A binder for this site on the bacterial regulatory protein GemA faced a mixed chemical problem. Helices set aromatic rings among charged side chains, and a loop ran alongside them. Burying the rings could be favorable, but any polar group stripped of water in the process would need a new partner.

The target sequence was: MSRTSMIKVIHIARRDLHLDDDTYRALLGTAVPGKTSCSDMTVNELQHVIKALEAKGFKSKPQRRSKRRMSAPSDVSLKIRAIWKTMFNEGFIRDGSDIALDRFVQRQTRIRNGGAGVSSLEWLRGDAEANFLESLKQWHIRGMKETMLAHRVRLPENPVTGDESRDYDTICSAYADAARRWIK

The starting binder, a nanobody, was: QVQLQESGGGLVQAGESLRLSCAASGGTFSDMTMGWFRQAPGKEREFVASISGRDGRIYAMDFVKGRFTISRDNSKNTLYLQMNSLKPEDTAVYYCAATDEFINLSGPAGAYYWGQGTQVTVSS

Predicted starting complex, target first:
């Protein structure tokens, strides 16, 4: 396996195990003392990291690149729309329509930029789009954590440090699992 | 950027009334869902009532049914809470909160802006 492929496998494992940045860095330093970045590692050292991730439950498989074109940066707007709809269905937002989302985008970008704002989601680009996605995730995280705590559901933890997870996908999975018992 | 300042708290006897006000500055008041929360000593901050910015839709907890009325005056950028028939268990610090027009404000996690709070004490 090439060095580049090993680094990709490690990033997939980080995602699949829901490791936040602090946990990931700690795992790297434990697996390869003195190094906290894959960019500084040899092929043999990267192999040790993969083995450590496998010991944490990662199942290494051949990864096949999607045959769709790599327009993933343009898919950020689809993710934003999906999160908006999810938040509406979960009761965190009172209007799940695309029109409401566009107005929310305009207000949030006006506040950040001190100007007119961006009139709709489809006009966000680059860093502004990424920043809006992160802001929306934070709104969603706060609602999910509050609701889980209100139902006495244990928040997901970082498996290395024991602290609360900061990983959005991890929190979403825990919430969706727990919410089957009380939402509807 | 948005600042909220509560006023109107104080000491009252059970059965009396009190009106809280919250002045907002630094934003577009009509684009905000506004609400009241309260926190009694040793308890978590709890939702009381909210009112949306543009359509004035009201949501209030059952425990204040018929006793508290939330309202807003968009021309004065002011949120109100009329509290009638006060009980000792209403004793708390009352907080004004604001969030985006489309966010449901039914728990502290929905709030983006907070006031400093005003003490309401109801003696028996």
């Amino acid at each position: 396996m090439s060095r580049t492929s090993m680094i990709k496998v490690i990033h997939i494992a980080r995602r699949d195990l829901h490791l936040d940045d602090d946990t990931y860095r700690a795992l790297l330093g434990t697996a390869v003392p003195g190094k906290t970045s894959c960019s500084d590692m040899t092929v043999n050292e990267l192999q040790h990291v993969i083995k450590a991730l496998e010991a944490k439950g990662f199942k290494s498989k051949p990864q096949r690149r999607s045959k769709r074109r790599m327009s993933a940066p343009s898919d950020v707007s689809l993710k934003i729309r999906a999160i908006w709809k999810t938040m509406f269905n979960e009761g965190f937002i009172r209007d799940g329509s695309d029109i409401a989302l566009d107005r929310f985008v305009q207000r949030q970008t006006r506040i950040r930029n001190g100007g007119a704002g961006v009139s709709s989601l489809e006009w966000l680009r680059g860093d502004a789009e990424a920043n809006f996605l992160e802001s929306l995730k934070q709104w969603h995280i706060r609602g999910m954590k509050e609701t889980m705590l209100a139902h006495r559901v244990r928040l997901p933890e970082n498996p290395v440090t024991g602290d609360e997870s900061r990983d959005y996908d991890t929190i979403c999975s825990a919430y969706a699992d727990a919410a089957r018992r009380w939402i509807k | 950027q948005v600042q909220l300042q509560e006023s109107g708290g104080g000491l009252v006897q059970a059965g009396e009334s009190l009106r809280l006000s919250c002045a907002a500055s630094g934003g577009t008041f009509s684009d905000m869902t506004m609400g009241w929360f309260r926190q009694a000593p040793g308890k978590e901050r709890e939702f009381v009532a909210s009112i949306s910015g543009r359509d004035g839709r009201i949501y209030a907890m059952d425990f204040v049914k018929g006793r508290f009325t939330i309202s807003r005056d968009n021309s004065k950028n002011t949120l109100y809470l009329q509290m009638n028939s006060l009980k000792p268990e209403d004793t708390a610090v009352y907080y004004c909160a604001a969030t985006d027009e489309f966010i449901n404000l039914s728990g502290p996690a929905g709030a983006y802006y907070w006031g400093q709070g005003t003490q309401v004490t109801v003696s028996s």

Residues were numbered sequentially along each chain, not by an antibody scheme. All structures and outcomes were model predictions, untested by experiment.

At the outset, the binder's CDR3 supplied most of the interface, reaching the target's Gly91–Asp95 loop and the helices beside it. Each variant was built on, and compared with, the best design up to that point, called the working design.

With p.Gly110Ala in CDR3, predicted affinity improved over the starting design. Glycine had grazed the target's Trp139, and alanine also brushed Glu146. Such faint contacts explained little, although the methyl group may have restricted the flexible loop. The mutation was carried forward.

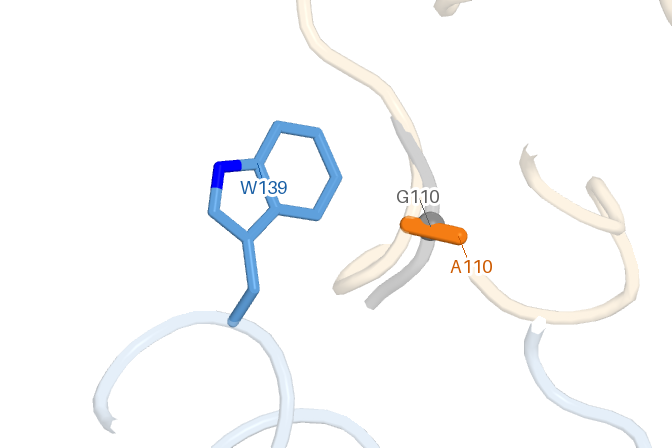
The p.Gly110Ala mutation beside target Trp139, with the old side chain gray, the new one orange and target residues blue. In every panel, a dashed line is a polar contact in that particular model; the discussion ignores those that don't recur across predictions.

The CDR3 variant p.Asn104Phe was predicted to underperform the working design by a wide margin. Asparagine had hydrogen-bonded to the backbone of the target's Gly91, paired main chains with Phe92, and rested against Phe92 and Arg94. With phenylalanine, no reliable binding geometry emerged. A bulky ring unable to replace the amide's hydrogen bond probably fitted this loop poorly.

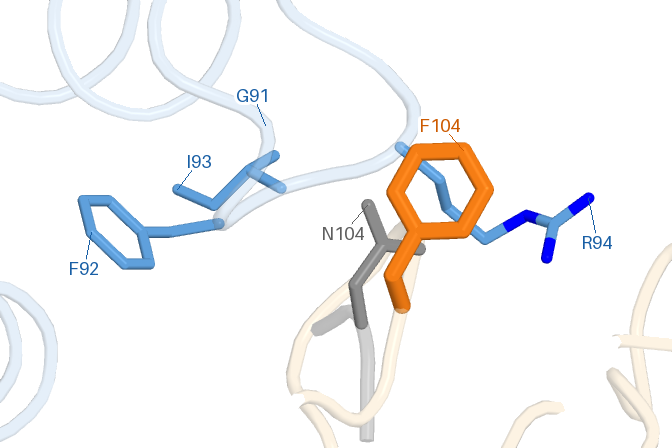
The p.Asn104Phe variant, overlaid on the earlier design's pose, near target Gly91, Phe92 and Arg94.

The binder with p.Ala109Ser in CDR3 was a comparable hit to the working design in the predictions. Alanine had lain against the target's Arg142 and Glu146, with a backbone hydrogen bond to the latter. Serine kept that bond and added another to Glu146, but no longer packed against it. The new bond may only have repaid the cost of displacing water, and alanine stayed.

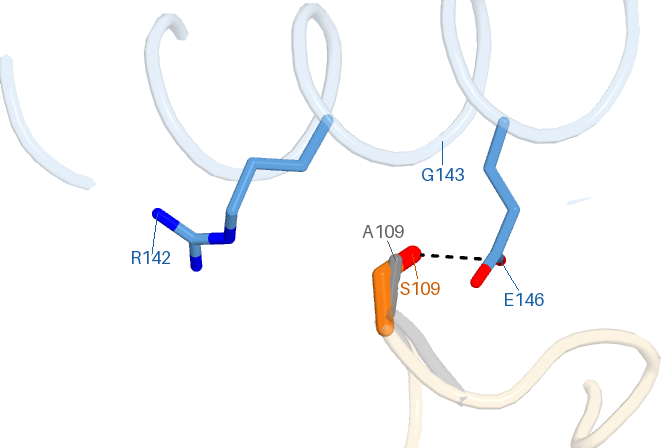
The p.Ala109Ser mutation beside target Arg142 and Glu146.

Introducing p.Ala110Thr rendered the binder less potent in the model. Threonine skimmed the target's Trp139 and Glu146 much as alanine had. Elsewhere, the binder's Asn104 and Ala109 gained hydrogen bonds to the target's Arg94 and Arg142, respectively, while its Asp55 lost a salt bridge to Arg94. These shifts gave no clear explanation, though a branched side chain may have strained CDR3.

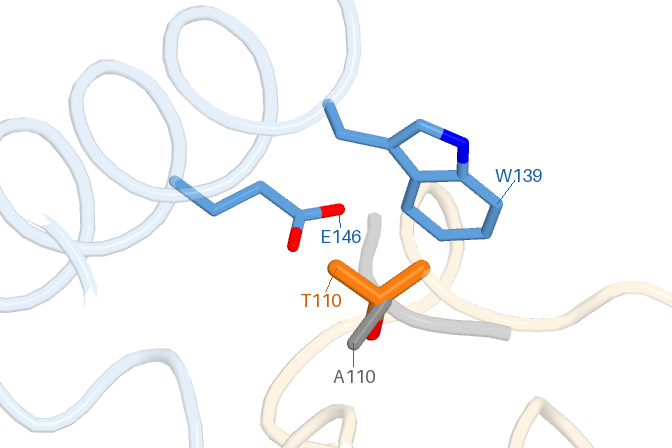
The p.Ala110Thr mutation near target Trp139 and Glu146.

After p.Gly107Asn in CDR3, predicted binding deteriorated sharply. Glycine had made only glancing contact with the target's Glu146, yet the variant could not be placed with confidence. The small original contact did not account for so large a loss, and the loop's shape may have been affected.

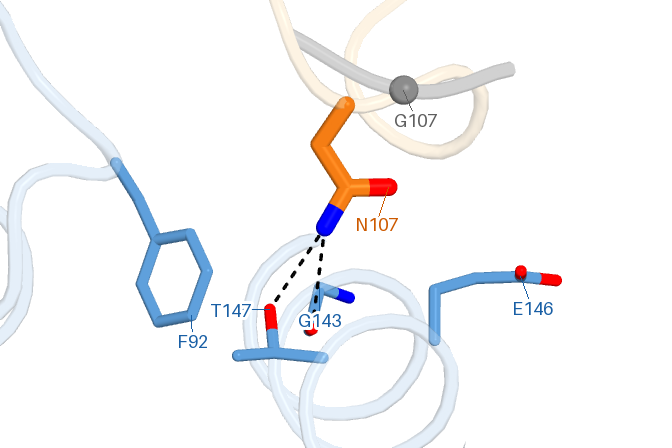
The p.Gly107Asn mutation near target Phe92, Glu146 and Thr147.

Combining p.Met32Tyr in CDR1 with p.Ser52Thr in CDR2 gave an improvement in computed affinity. Neither residue at position 32 touched the target consistently. Threonine, with its extra methyl group, settled against the target's Arg94, which serine had only grazed. A close approach between the binder's Arg54 and the target's Arg103 also disappeared, possibly easing repulsion. Credit could not be assigned to either mutation alone, and both entered the working design.

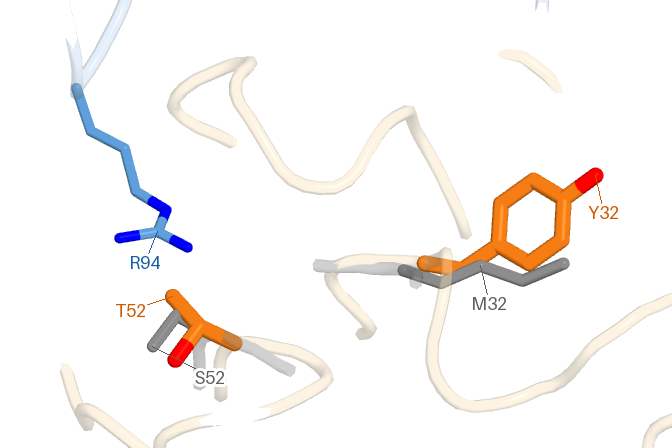
The p.Ser52Thr and p.Met32Tyr mutations, with target Arg94.

The CDR3 pair p.Phe102Tyr and p.Tyr112Gly matched the working design in the predictions. Tyrosine at 102 preserved phenylalanine's contacts with the target's Trp84, Asp95, Ala100, Arg103 and Arg107 and its backbone pairing with Arg94, while adding a hydrogen bond to Arg103. Glycine at 112 gave up a hydrogen bond to the target's Gln108 and most of the contact with Trp139. A gain may have offset a loss, or both effects may have been small. Neither mutation was kept.

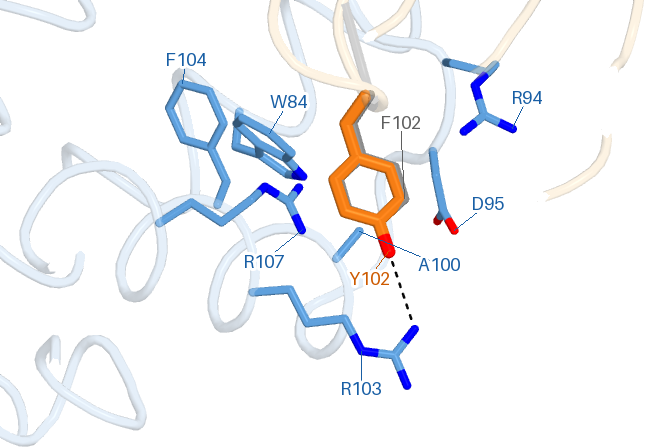
The p.Phe102Tyr mutation among target Trp84, Arg94, Asp95, Arg103 and Arg107.

With p.Phe102Asn, the binder was predicted to be a stronger hit than the working design. Asparagine surrendered the ring's contacts with the target's Ala100, Arg103 and Arg107, but remained against Trp84 and Asp95 and kept the main-chain pairing with Arg94. Its amide now hydrogen-bonded to the backbone of Arg94 and Asp95. Satisfying these polar loop groups was apparently worth more than broad aromatic contact, and the mutation was adopted.

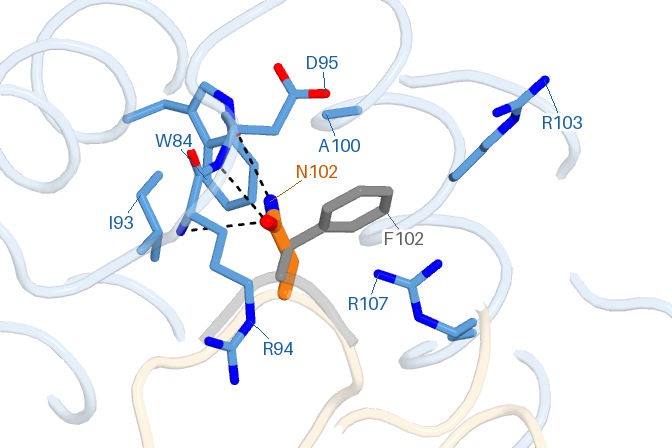
The p.Phe102Asn mutation beside target Trp84, Arg94 and Asp95.

In CDR2, p.Arg54Ser left the modelled binder neither more nor less potent. Arginine had held no lasting contact, and serine only brushed the target's Arg94. Removing a positive charge near an arginine-rich surface might seem useful, but this one was probably too peripheral to matter, and it was left in place.

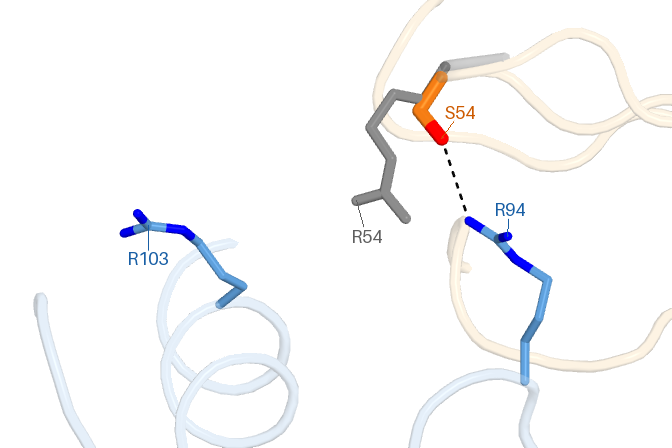
The p.Arg54Ser mutation near target Arg94 and Arg103.

After p.Asn102Gly and p.Gly107Arg together, predicted binding deteriorated greatly. Glycine at 102 retained the main-chain pairing with the target's Arg94, but lost the amide's hydrogen bonds and the contacts with Trp84 and Asp95. The new arginine lay against the target's Glu146 and Thr147 and hydrogen-bonded to the latter, while the binder's Glu101 met the target's Arg107. Losing the amide was a plausible cause, although this variant could not separate the mutations.

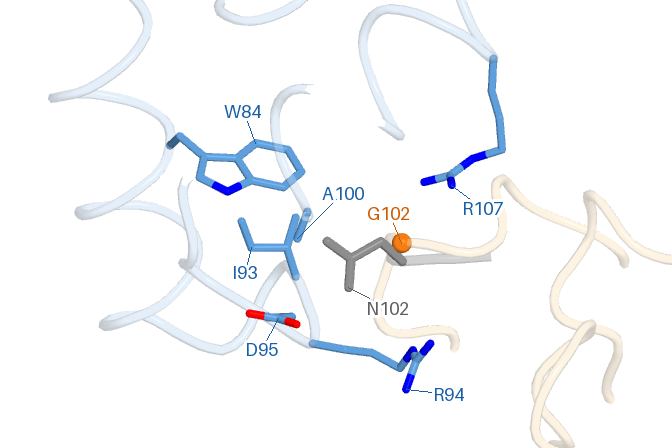
The p.Asn102Gly mutation near target Trp84, Arg94 and Asp95.

For p.Arg57Ser in CDR2 with p.Tyr112Met in CDR3, computed affinity showed no real departure from the working design. Position 57 made no persistent contact with either side chain. Methionine covered the target's Trp139 as tyrosine had, suggesting that a flexible nonpolar chain could stand in for the ring. The pair was not retained.

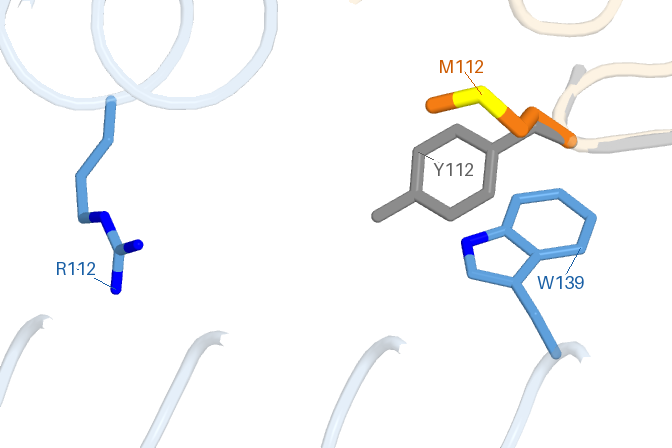
The p.Tyr112Met mutation near target Arg112 and Trp139.

On its own, p.Gly107Arg was predicted to underperform the working design. Arginine made fuller contact than glycine with the target's Glu146 but formed no salt bridge, and the binder's Ala109 lost its backbone hydrogen bond to the target's Arg142. The added side chain may have disturbed this stretch of CDR3. The decline was smaller than when p.Asn102Gly accompanied it, supporting a role for the binder's Asn102.

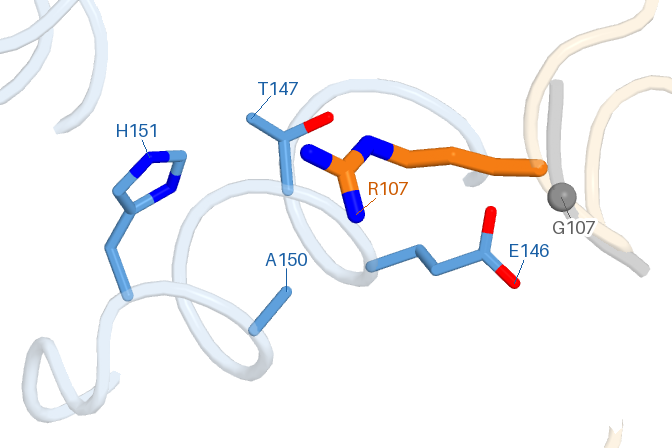
The p.Gly107Arg mutation near target Glu146 and Thr147.

The binder with p.Thr33Ile in CDR1 was a weaker predicted hit. Threonine had no regular partner on the target, and isoleucine only just reached Arg94. The contacts did not explain the decline, which may have arisen within the nanobody itself.

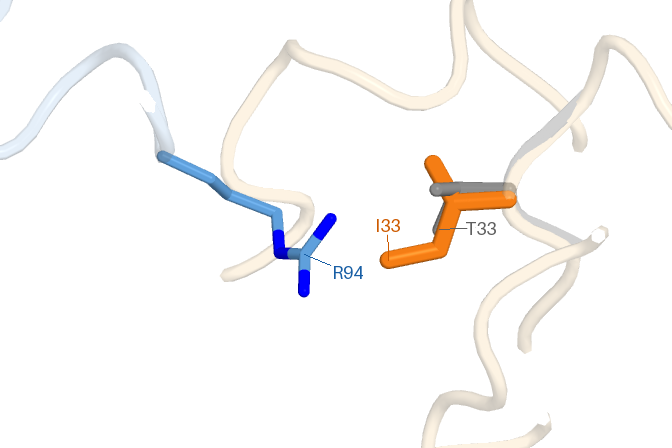
The p.Thr33Ile mutation near target Arg94.

Also in CDR1, p.Asp31Thr rendered the binder far less potent in the model. Aspartate had rested against the target's Arg107 and formed a salt bridge with Arg110, whereas neutral threonine held neither contact. The binder's Glu101 gained a salt bridge to the target's Arg107, but evidently did not compensate. This basic patch appeared to favor a negative charge at position 31 specifically.

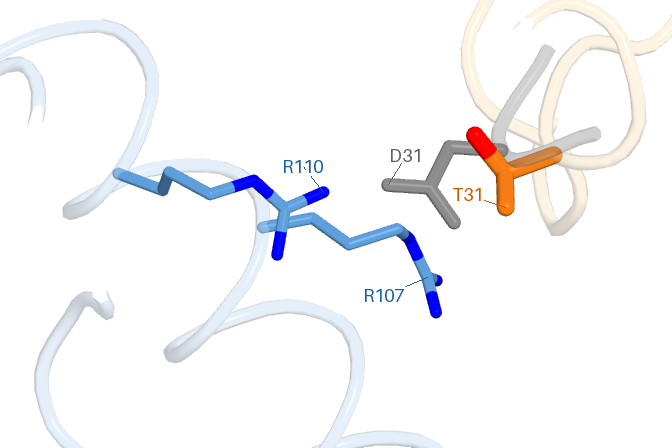
The p.Asp31Thr mutation beside target Arg107 and Arg110.

After p.Pro108Val and p.Ala109Ser in CDR3, modelled binding deteriorated. Valine made a backbone hydrogen bond to the target's Glu146, which proline had merely skimmed. Serine added its own bond to Glu146 but lacked alanine's backbone bond to Arg142. Because serine alone had been neutral in an earlier design, suspicion fell on the loss of proline's rigidity, although valine was never tested separately.

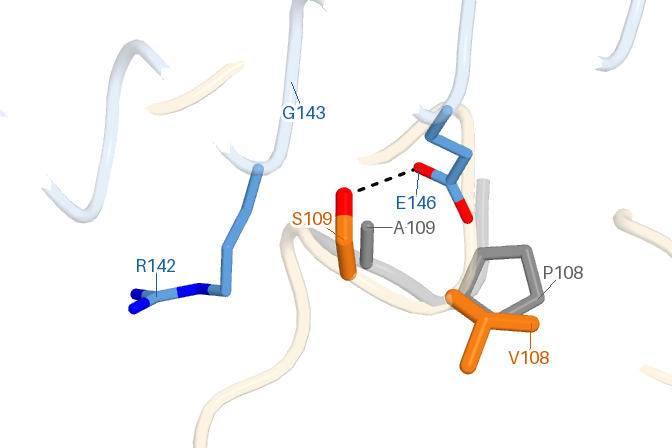
The p.Ala109Ser and p.Pro108Val mutations beside target Arg142 and Glu146.

With p.Tyr32Phe in CDR1, predicted affinity was essentially unchanged. Tyrosine by now lightly touched the target's Ile111, and phenylalanine sat more fully against it. The hydroxyl seemed dispensable, but the closer nonpolar contact brought no advantage, so tyrosine remained.

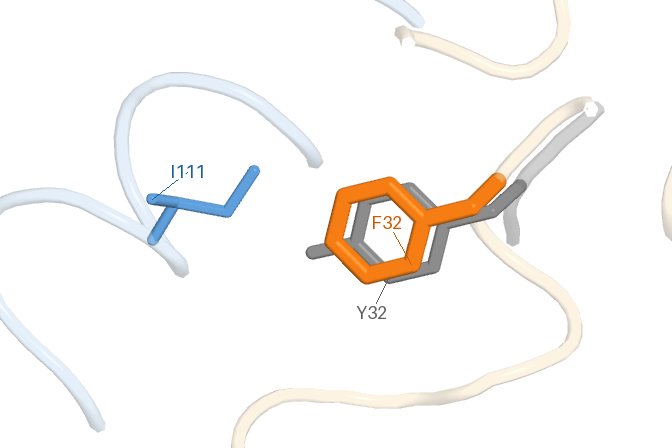
The p.Tyr32Phe mutation beside target Ile111.

The CDR3 variant p.Asp100Ile fell far short of the working design in the predictions. Aspartate had lain against the target's Phe104 while forming a salt bridge with Arg107. With isoleucine, the model found no trustworthy arrangement of the complex. A hydrophobic side chain might have suited the neighboring ring, but it could not balance the arginine's charge, which was probably the greater need.

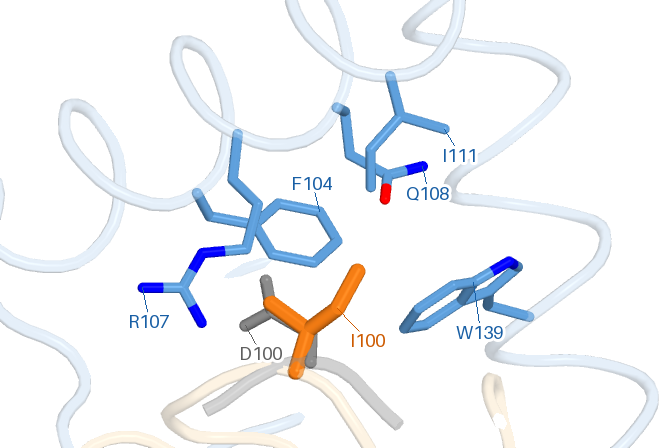
The p.Asp100Ile mutation near target Phe104, Arg107 and Trp139.

The binder with p.Gly107Arg and p.Tyr112Met was predicted to be a comparable hit to the working design. Arginine again leaned on the target's Glu146, and methionine took over tyrosine's contact with Trp139. The contacts did not show why the penalty of arginine alone was absent here, but its cost evidently depended on context. Neither mutation was adopted.

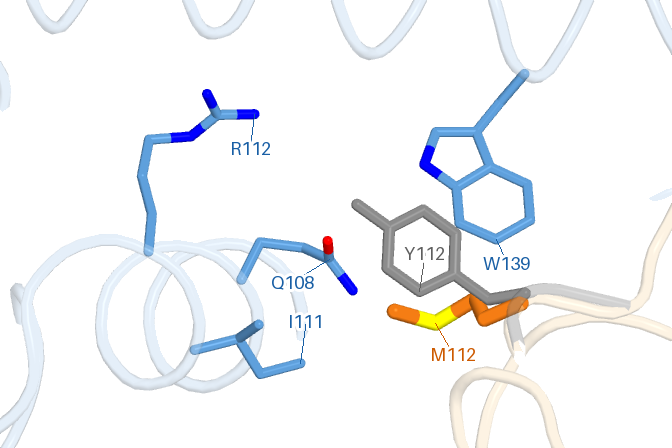
The p.Tyr112Met mutation near target Gln108, Ile111 and Trp139.

The best design overall carried p.Met32Tyr, p.Ser52Thr, p.Phe102Asn and p.Gly110Ala. It was predicted to bind far better than the starting nanobody, with a confidently modelled interface.

Its sequence was: QVQLQESGGGLVQAGESLRLSCAASGGTFSDYTMGWFRQAPGKEREFVASITGRDGRIYAMDFVKGRFTISRDNSKNTLYLQMNSLKPEDTAVYYCAATDENINLSGPAAAYYWGQGTQVTVSS

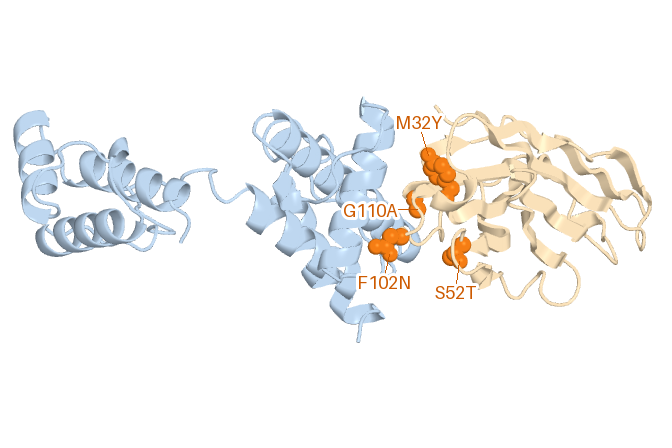
The final complex, with the target pale blue, the binder pale orange and side chains that differ from the start shown as orange spheres.

The predictions favored a binder that answered both the target's charges and its loop backbone. Acidic side chains at binder positions 31 and 100 met the target's Arg110 and Arg107, while asparagines at 102 and 104 hydrogen-bonded to the main chain of its Gly91–Asp95 loop. Nonpolar contact came from the binder's Ile103, against target Phe104 and Trp139, and from position 112, where tyrosine or methionine covered Trp139. A small residue at 109 lay against the target's Arg142 and Glu146.

Around these anchors, the predictions favored alanine at binder position 110, threonine at 52 together with an aromatic ring at 32, and retention of Thr33, Gly107 and probably Pro108. They argued against neutralizing either aspartate, putting a bulky ring at 104 or stripping the side chain from 102, and showed that an added contact did not by itself mean stronger predicted binding.